Client: What surface does this antibody Fv cover on the Streptococcus protein Enterocin A Immunity?

The target is: MRGLKWFSGGVERRREAIIILEELIQNIKCDSQLLPLKDILISYECELKKGSISIPYTLSRMNIEISNVLIENALHLSEIQSNQIKKLRELSNIRYGY

The starting design is: VH: EVQLVESGGGLVKPGGSLRLSCAASGFTFSKKSMSWVRQTPEKRLEWVATIEFDGREKYFPDSVQGRFTISRDNAKNSLYLQMNSLRAEDTAVYYCARLRGLTPYSAFGSWGQGTTVTVSS VL: DIVMTQTPLSLSVTPGQPASISCKSSQSLSGSSGSINLNWYLQKPGQSPQLLIYLLSHRASGVPDRFSGSGSGTDFTLKISRVEAEDVGVYYCLQTFENPLTFGGGTKVEIK

Here is the predicted structure of the unmutated complex.
């Protein structure tokens, strides 16, 4: 049972999120079909590196925006990319079946 | 087609109050962060306020902090700007703008036609 | 606050010729990943501003490829490879790197 305060876990989740974002951005490379996704991933990496006041809220918002971009642009991810997105979702306090 | 229609502008005396509205259509309003941006008579553009898609976070420059309030009603697809303690320098055309992303650091993607606020003695 | 300075204040261009607009920021707009939160808008006569370029160099939907954005650090440029009559208006840069979000003063582009 984890009785951790959200304040103590935010720094670790920030670091892990940035690592996953960098790996995902690198995996996308120059794939023009995934440009809409890459653009928001870069924006969130930048926001997290500035030291967002509410890391859990920022991660939750990021996962919502990723889902919106995937649906609105009918984007299809590789298995590796899909697993990286899954890892980003697992870092937030929101639990999804995807 | 995305449409943003501002209303509520007018002439008001210094120290007065005014409430602007923006009616949104052609997109899922509750999934988009929104801003107000104004254009002065000298044609300078100034960011005025941002509200996140869920209404949870709101942002203002120091020039309007404490005087202006931004709100949204996602059930009515409406964005609002309550302006209090108005000053002559608040005279401008006020635009409703939809952000490209959810973060408050996103570019303003779609803009309304604007509504004119004049603060004059 | 980040001050955004545009030059020139106005520009008169022969149709079909290139145009270049400068925007300088009072501090770097580069994030730690190298992203640059610099955007460009066009306000045509009698219209609202419209987004041309976001994140330094990405064209918004429907924006012709004759528009390109570039730059680094504090120096940014909007280029129009061949100016057309419909490009007339006032161009603004916007930094979205930090609050308060701040615009440049504008550059008026006219056809001569």

Consultant: It covers a mostly helical surface. The heavy chain lies against Y44, Y57, R61, I64 and E65, and the light chain against L35, D39, I42, K49 and K50. Target residues have no prefix, while binder residues carry H: or L: for heavy or light, numbered sequentially along each chain. All structures and binding effects here are computed estimates that await experimental testing.

Client: Each step makes a substitution in the incumbent, the best design so far. What does H:E57->V do in CDR-H2?

Consultant: It ranks about the same, so the starting design stays. Both glutamate and valine rest against the target's Y57, which suggests that this contact does not need a negative charge.

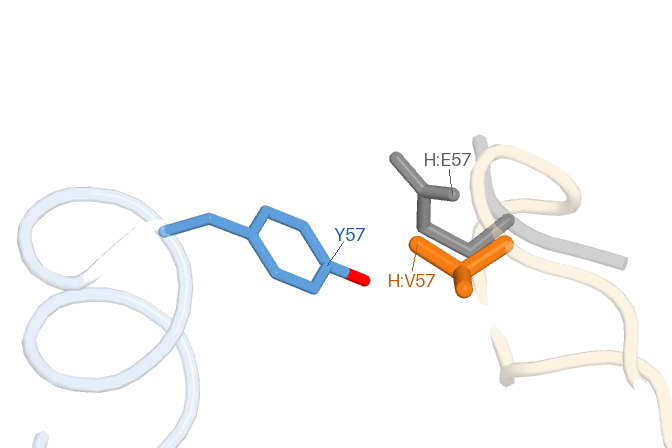
H:E57->V beside target Y57, with the old side chain in gray, the new one in orange and the target in blue. Each close-up shows one of several predicted models, with close polar atoms joined by dashes; the discussion ignores those that don't recur across predictions.

Client: And L:F97->L, in CDR-L3?

Consultant: Predicted binding is essentially unchanged, and the substitution is not kept. Leucine gives up the ring's packing against K50 but retains the hydrogen bond to it, which comes from the binder's backbone. Meanwhile, L:S32 gains contact with E45 and a hydrogen bond to the C46 backbone, possibly offsetting the loss.

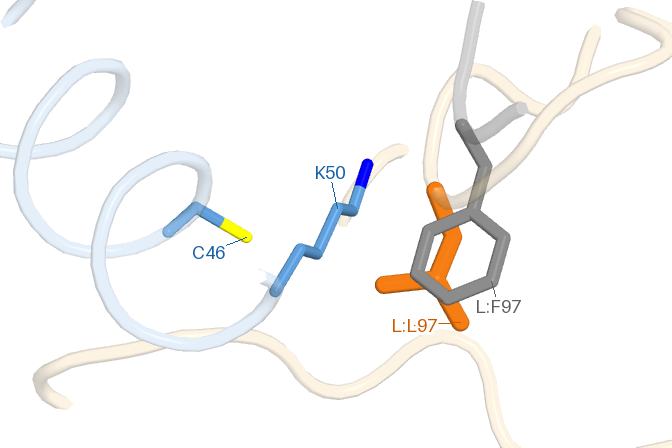
L:F97->L with target C46 and K50.

Client: What about H:L102->S, in CDR-H3?

Consultant: It ranks far worse and is dropped. Leucine lies against R61, I64 and E65, and its backbone hydrogen-bonds to E65. With serine, the binder cannot be placed reliably, so there are no new contacts to interpret. A small polar group probably cannot replace leucine's cover over the hydrocarbon parts of those side chains.

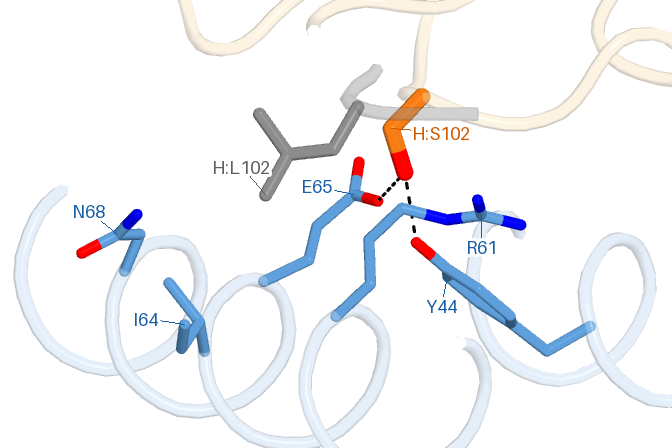
H:L102->S among target Y44, R61, I64, E65 and N68.

Client: How does H:D54->N fare in CDR-H2?

Consultant: It is predicted to boost binding and joins the incumbent. Aspartate and asparagine both hydrogen-bond to Y57, so the contacts do not explain the gain. The two are similar in size, and a neutral amide may simply cost less to draw out of water than a charged carboxylate.

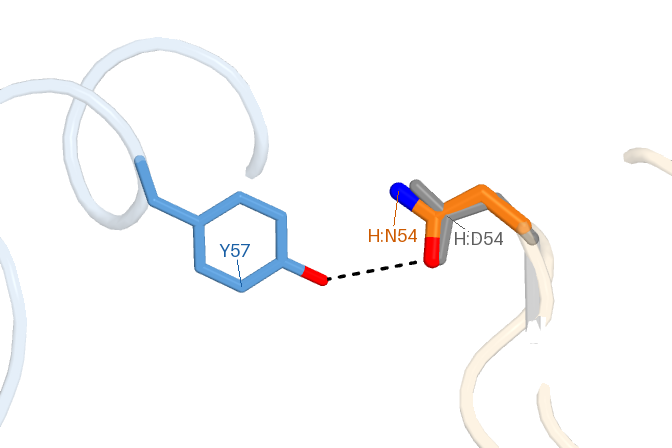
H:D54->N beside target Y57.

Client: On that background, what comes of H:E57->K?

Consultant: The ranking holds level, and glutamate stays. Lysine leans on Y57 as glutamate does, while L:H58 recovers a hydrogen bond to D39 seen in the starting design. With acidic, nonpolar and basic residues faring alike, charge seems to matter little here.

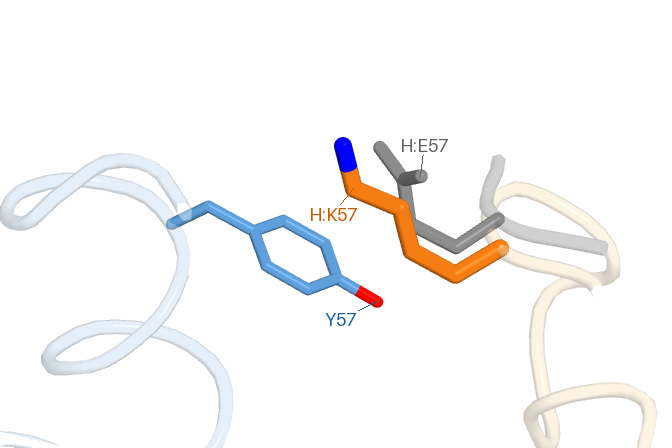
H:E57->K beside target Y57.

Client: What happens with H:G101->D in CDR-H3?

Consultant: It is predicted to diminish binding sharply, so glycine remains. Glycine only grazes E65, and the aspartate variant yields no trustworthy model of the complex. The loop may need glycine's small size or backbone freedom, or the new carboxylate may be repelled by E65. This step cannot separate those possibilities.

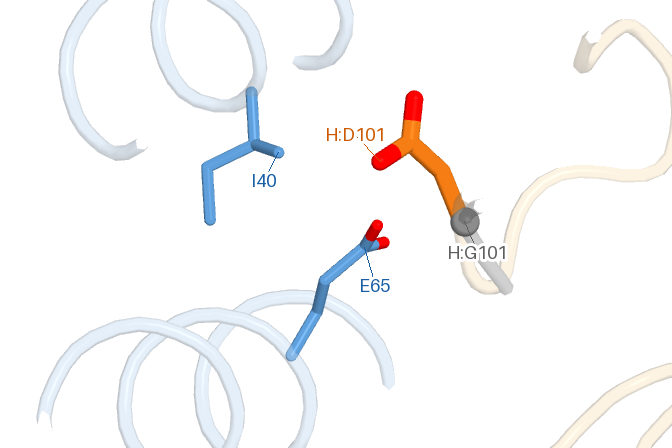
H:G101->D laid onto the earlier design's pose, with target I40 and E65.

Client: And L:S33->H, in CDR-L1?

Consultant: This ranks better and is carried forward alongside H:N54. Serine hydrogen-bonds to E45. Histidine keeps that partner, adds a hydrogen bond to E22 and settles against I25 and I42. Its ring offers both polar nitrogens and a flat packing face, which plausibly suits a patch where acidic and hydrophobic residues sit together.

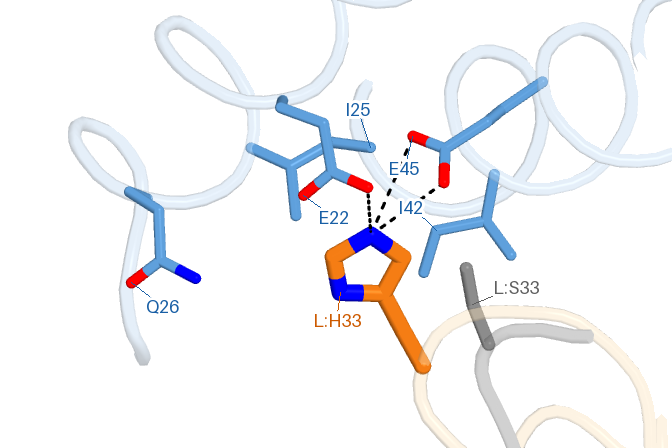
L:S33->H with target E22, I25, Q26, I42 and E45.

Client: What does H:L102->K do?

Consultant: It ranks far worse than the incumbent and is discarded. Lysine preserves the packing against R61 and E65 and the backbone hydrogen bond, but loses I64. Nearby, H:F53 leaves I64, H:T103 leaves R61, and a salt bridge from H:K32 to E72 disappears. A new salt bridge from H:R100 to D39 and packing of H:Y105 against C46 and E47 do not compensate. Although E65 is acidic, this site appears to prefer a nonpolar side chain to a positive one.

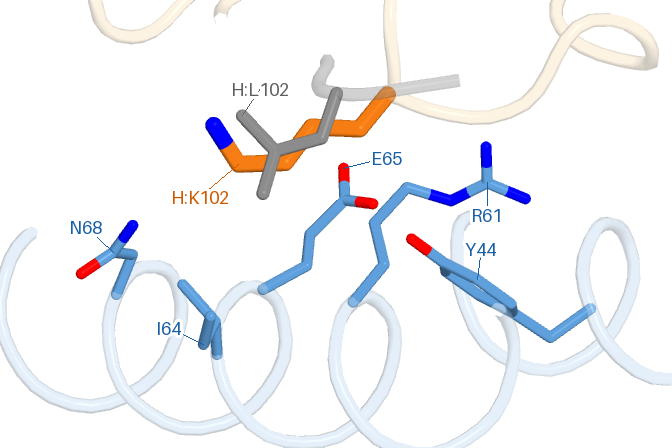
H:L102->K among target Y44, R61, I64, E65 and N68.

Client: How about H:L102->F?

Consultant: It ranks on a par with leucine, which stays. Phenylalanine reproduces the contacts with R61, I64 and E65, including the backbone hydrogen bond. H:F53 loses I64, while H:Y105 meets E47 and L:S32 meets E45. The site seems to accept a bulky hydrophobic group, whether branched or aromatic.

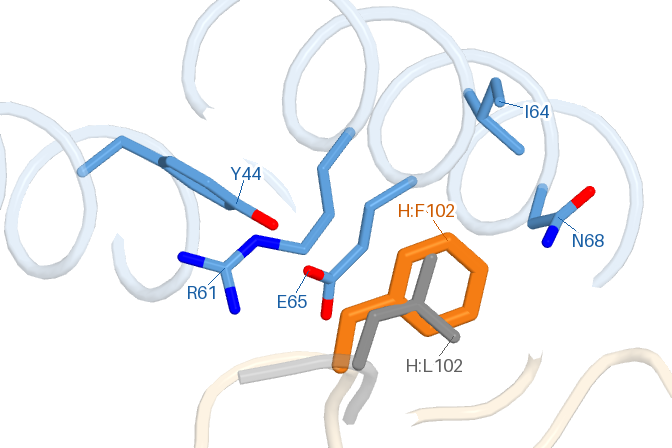
H:L102->F among target Y44, R61, I64, E65 and N68.

Client: Back in CDR-H2, what is the effect of H:R56->V?

Consultant: Predicted binding hardly moves, and the incumbent stands. Valine touches Y57 just as arginine does, so neither the long side chain nor its positive charge appears necessary for that contact.

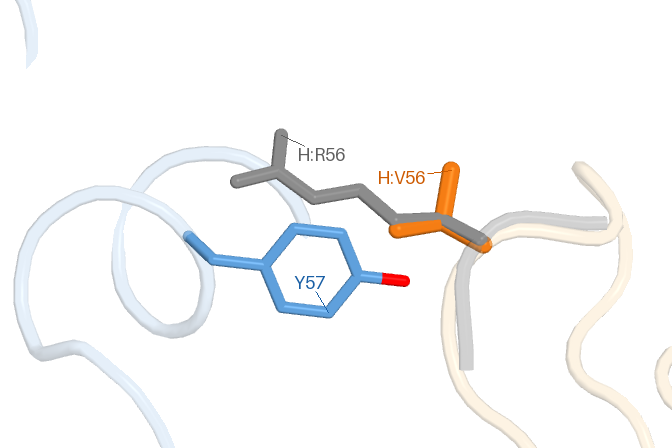
H:R56->V beside target Y57.

Client: And H:Y59->L, in the same loop?

Consultant: That is predicted to diminish binding greatly and is rejected. Tyrosine only brushes I53, in a target loop, and leucine makes no consistent contact with the target. The other losses are elsewhere: H:F53 against I64, H:T103 against R61, and the hydrogen bond from L:H33 to E22. So faint a direct contact hardly explains so large a drop. Tyrosine may instead help support the binder's own loops.

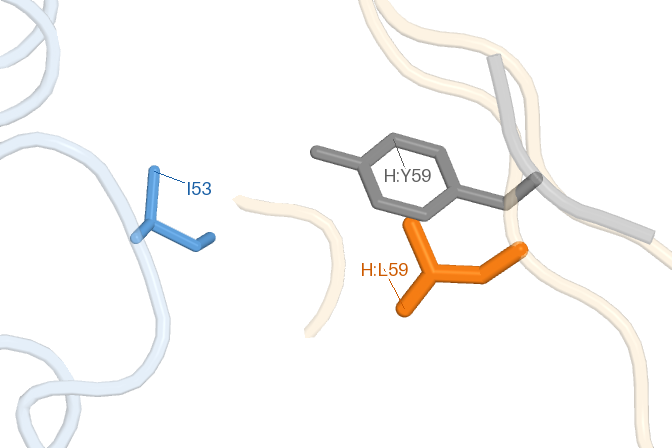
H:Y59->L near target I53.

Client: What does H:Y59->F give?

Consultant: It ranks worse, so tyrosine is retained. Phenylalanine also lacks a lasting target contact. Again H:T103 loses R61 and L:H33 loses its bond to E22, and here H:L102 loses I64. H:Y105 gains packing against E47 and L:S32 a hydrogen bond to E45, but H:E52 comes near the likewise negative E47. Since the drop is smaller than with leucine, I infer that both the ring and its hydroxyl contribute.

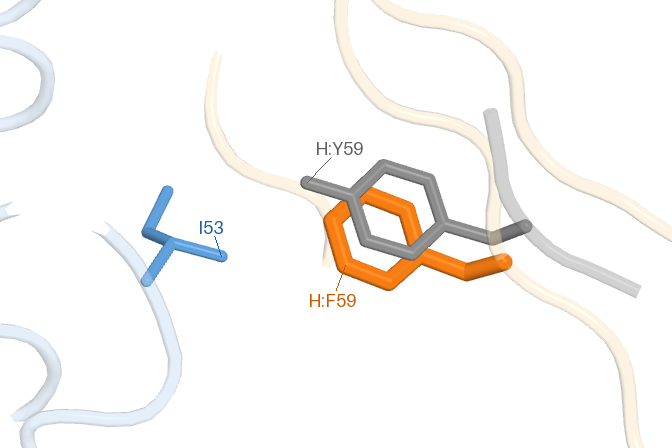
H:Y59->F near target I53.

Client: How does H:L102->N compare with the incumbent?

Consultant: It ranks far worse and is set aside. Asparagine holds on to E65 through packing and the backbone hydrogen bond, but lets go of R61 and I64. As with lysine, H:K32 loses E72, H:F53 loses I64 and H:T103 loses R61. H:R100 pairs with D39, H:T103 hydrogen-bonds to S43, and H:E52 approaches E47. Asparagine is roughly leucine's shape, so polarity is the likely problem, consistent with serine and lysine faring badly while phenylalanine is tolerated.

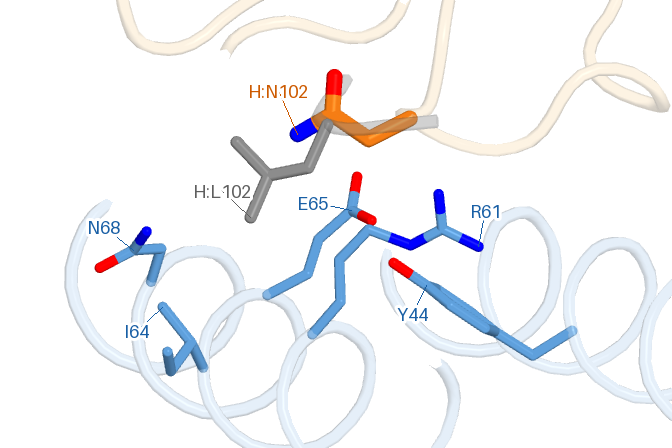
H:L102->N among target Y44, R61, I64, E65 and N68.

Client: What about H:N54->D, which restores the starting residue?

Consultant: The reversal is predicted to diminish binding, and asparagine stays. Aspartate keeps the hydrogen bond to Y57 and even adds packing against it, so more contact need not mean a better design. The preference for the neutral amide holds both with and without L:H33.

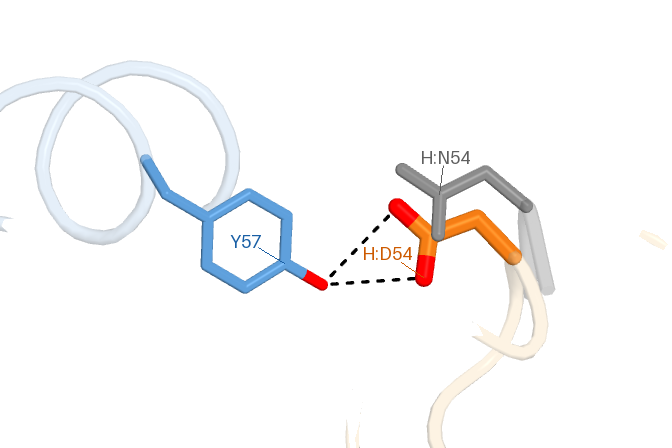
H:N54->D beside target Y57.

Client: And H:S106->T, in CDR-H3?

Consultant: It ranks better and becomes the incumbent. Serine has no persistent contact with the target, whereas threonine lightly touches D39 and S43. Around it, H:R100 forms a salt bridge with D39 and H:T103 hydrogen-bonds to S43. In exchange, H:F53 and H:L102 lose I64, H:T103 loses R61, and H:E52 moves close to the like charge of E47.

The added methyl group may settle the loop toward D39 and S43. However, much the same shifts accompany H:L102->N, so they cannot by themselves explain either result.

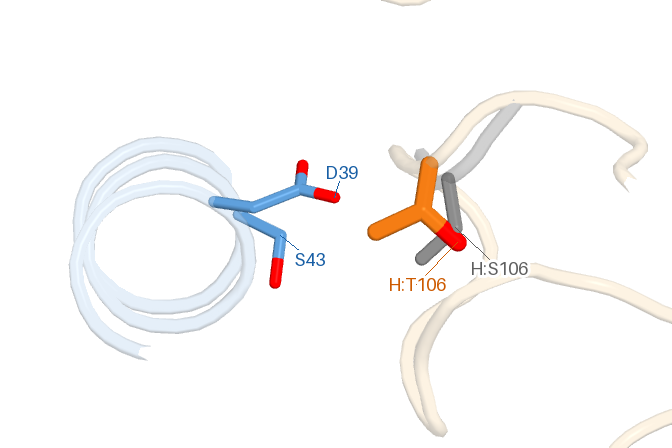
H:S106->T with target D39 and S43, the old binder laid onto the new pose.

Client: Which design is best overall?

Consultant: The one combining H:D54->N, L:S33->H and H:S106->T. It ranks far better than the start, and its interface is modelled with confidence.

Its sequence is: VH: EVQLVESGGGLVKPGGSLRLSCAASGFTFSKKSMSWVRQTPEKRLEWVATIEFNGREKYFPDSVQGRFTISRDNAKNSLYLQMNSLRAEDTAVYYCARLRGLTPYTAFGSWGQGTTVTVSS VL: DIVMTQTPLSLSVTPGQPASISCKSSQSLSGSHGSINLNWYLQKPGQSPQLLIYLLSHRASGVPDRFSGSGSGTDFTLKISRVEAEDVGVYYCLQTFENPLTFGGGTKVEIK

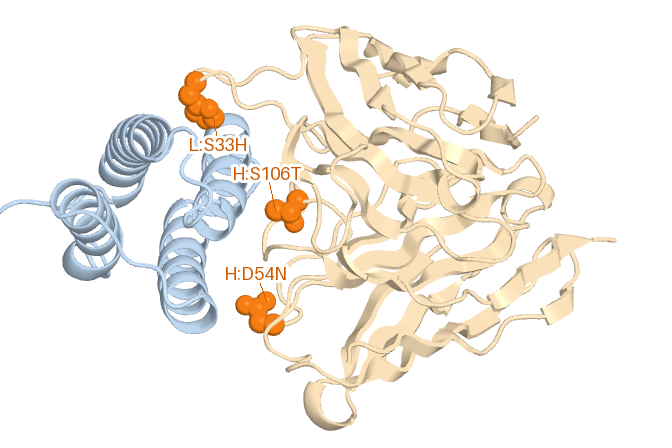
The whole final complex, with the target in pale blue, the binder in pale orange and the side chains that differ from the start as orange spheres.

Client: So what does this target want from a binder?

Consultant: In CDR-H3, the predictions favor a bulky hydrophobic residue against R61 and E65, either H:L102 or phenylalanine, along with the tiny H:G101 and with H:T106 near D39 and S43. In CDR-H2, they favor the neutral H:N54 as a hydrogen-bond partner for Y57, and keeping H:Y59 despite its slight contact. In CDR-L1, they favor the polar ring of L:H33, which in the final model bonds to E45 and rests on I25.

That model also has salt bridges from H:E52 to R61, H:R100 to D39 and L:E98 to K50, with H:T103 and H:Y105 lying along the helix around S43 and E47, though no step tests those binder positions. H:R56, H:E57 and L:F97 tolerate the substitutions tried, without gain.

The predictions argue against polar or charged replacements for H:L102, aspartate in place of H:G101 or H:N54, and removing the hydroxyl or ring of H:Y59.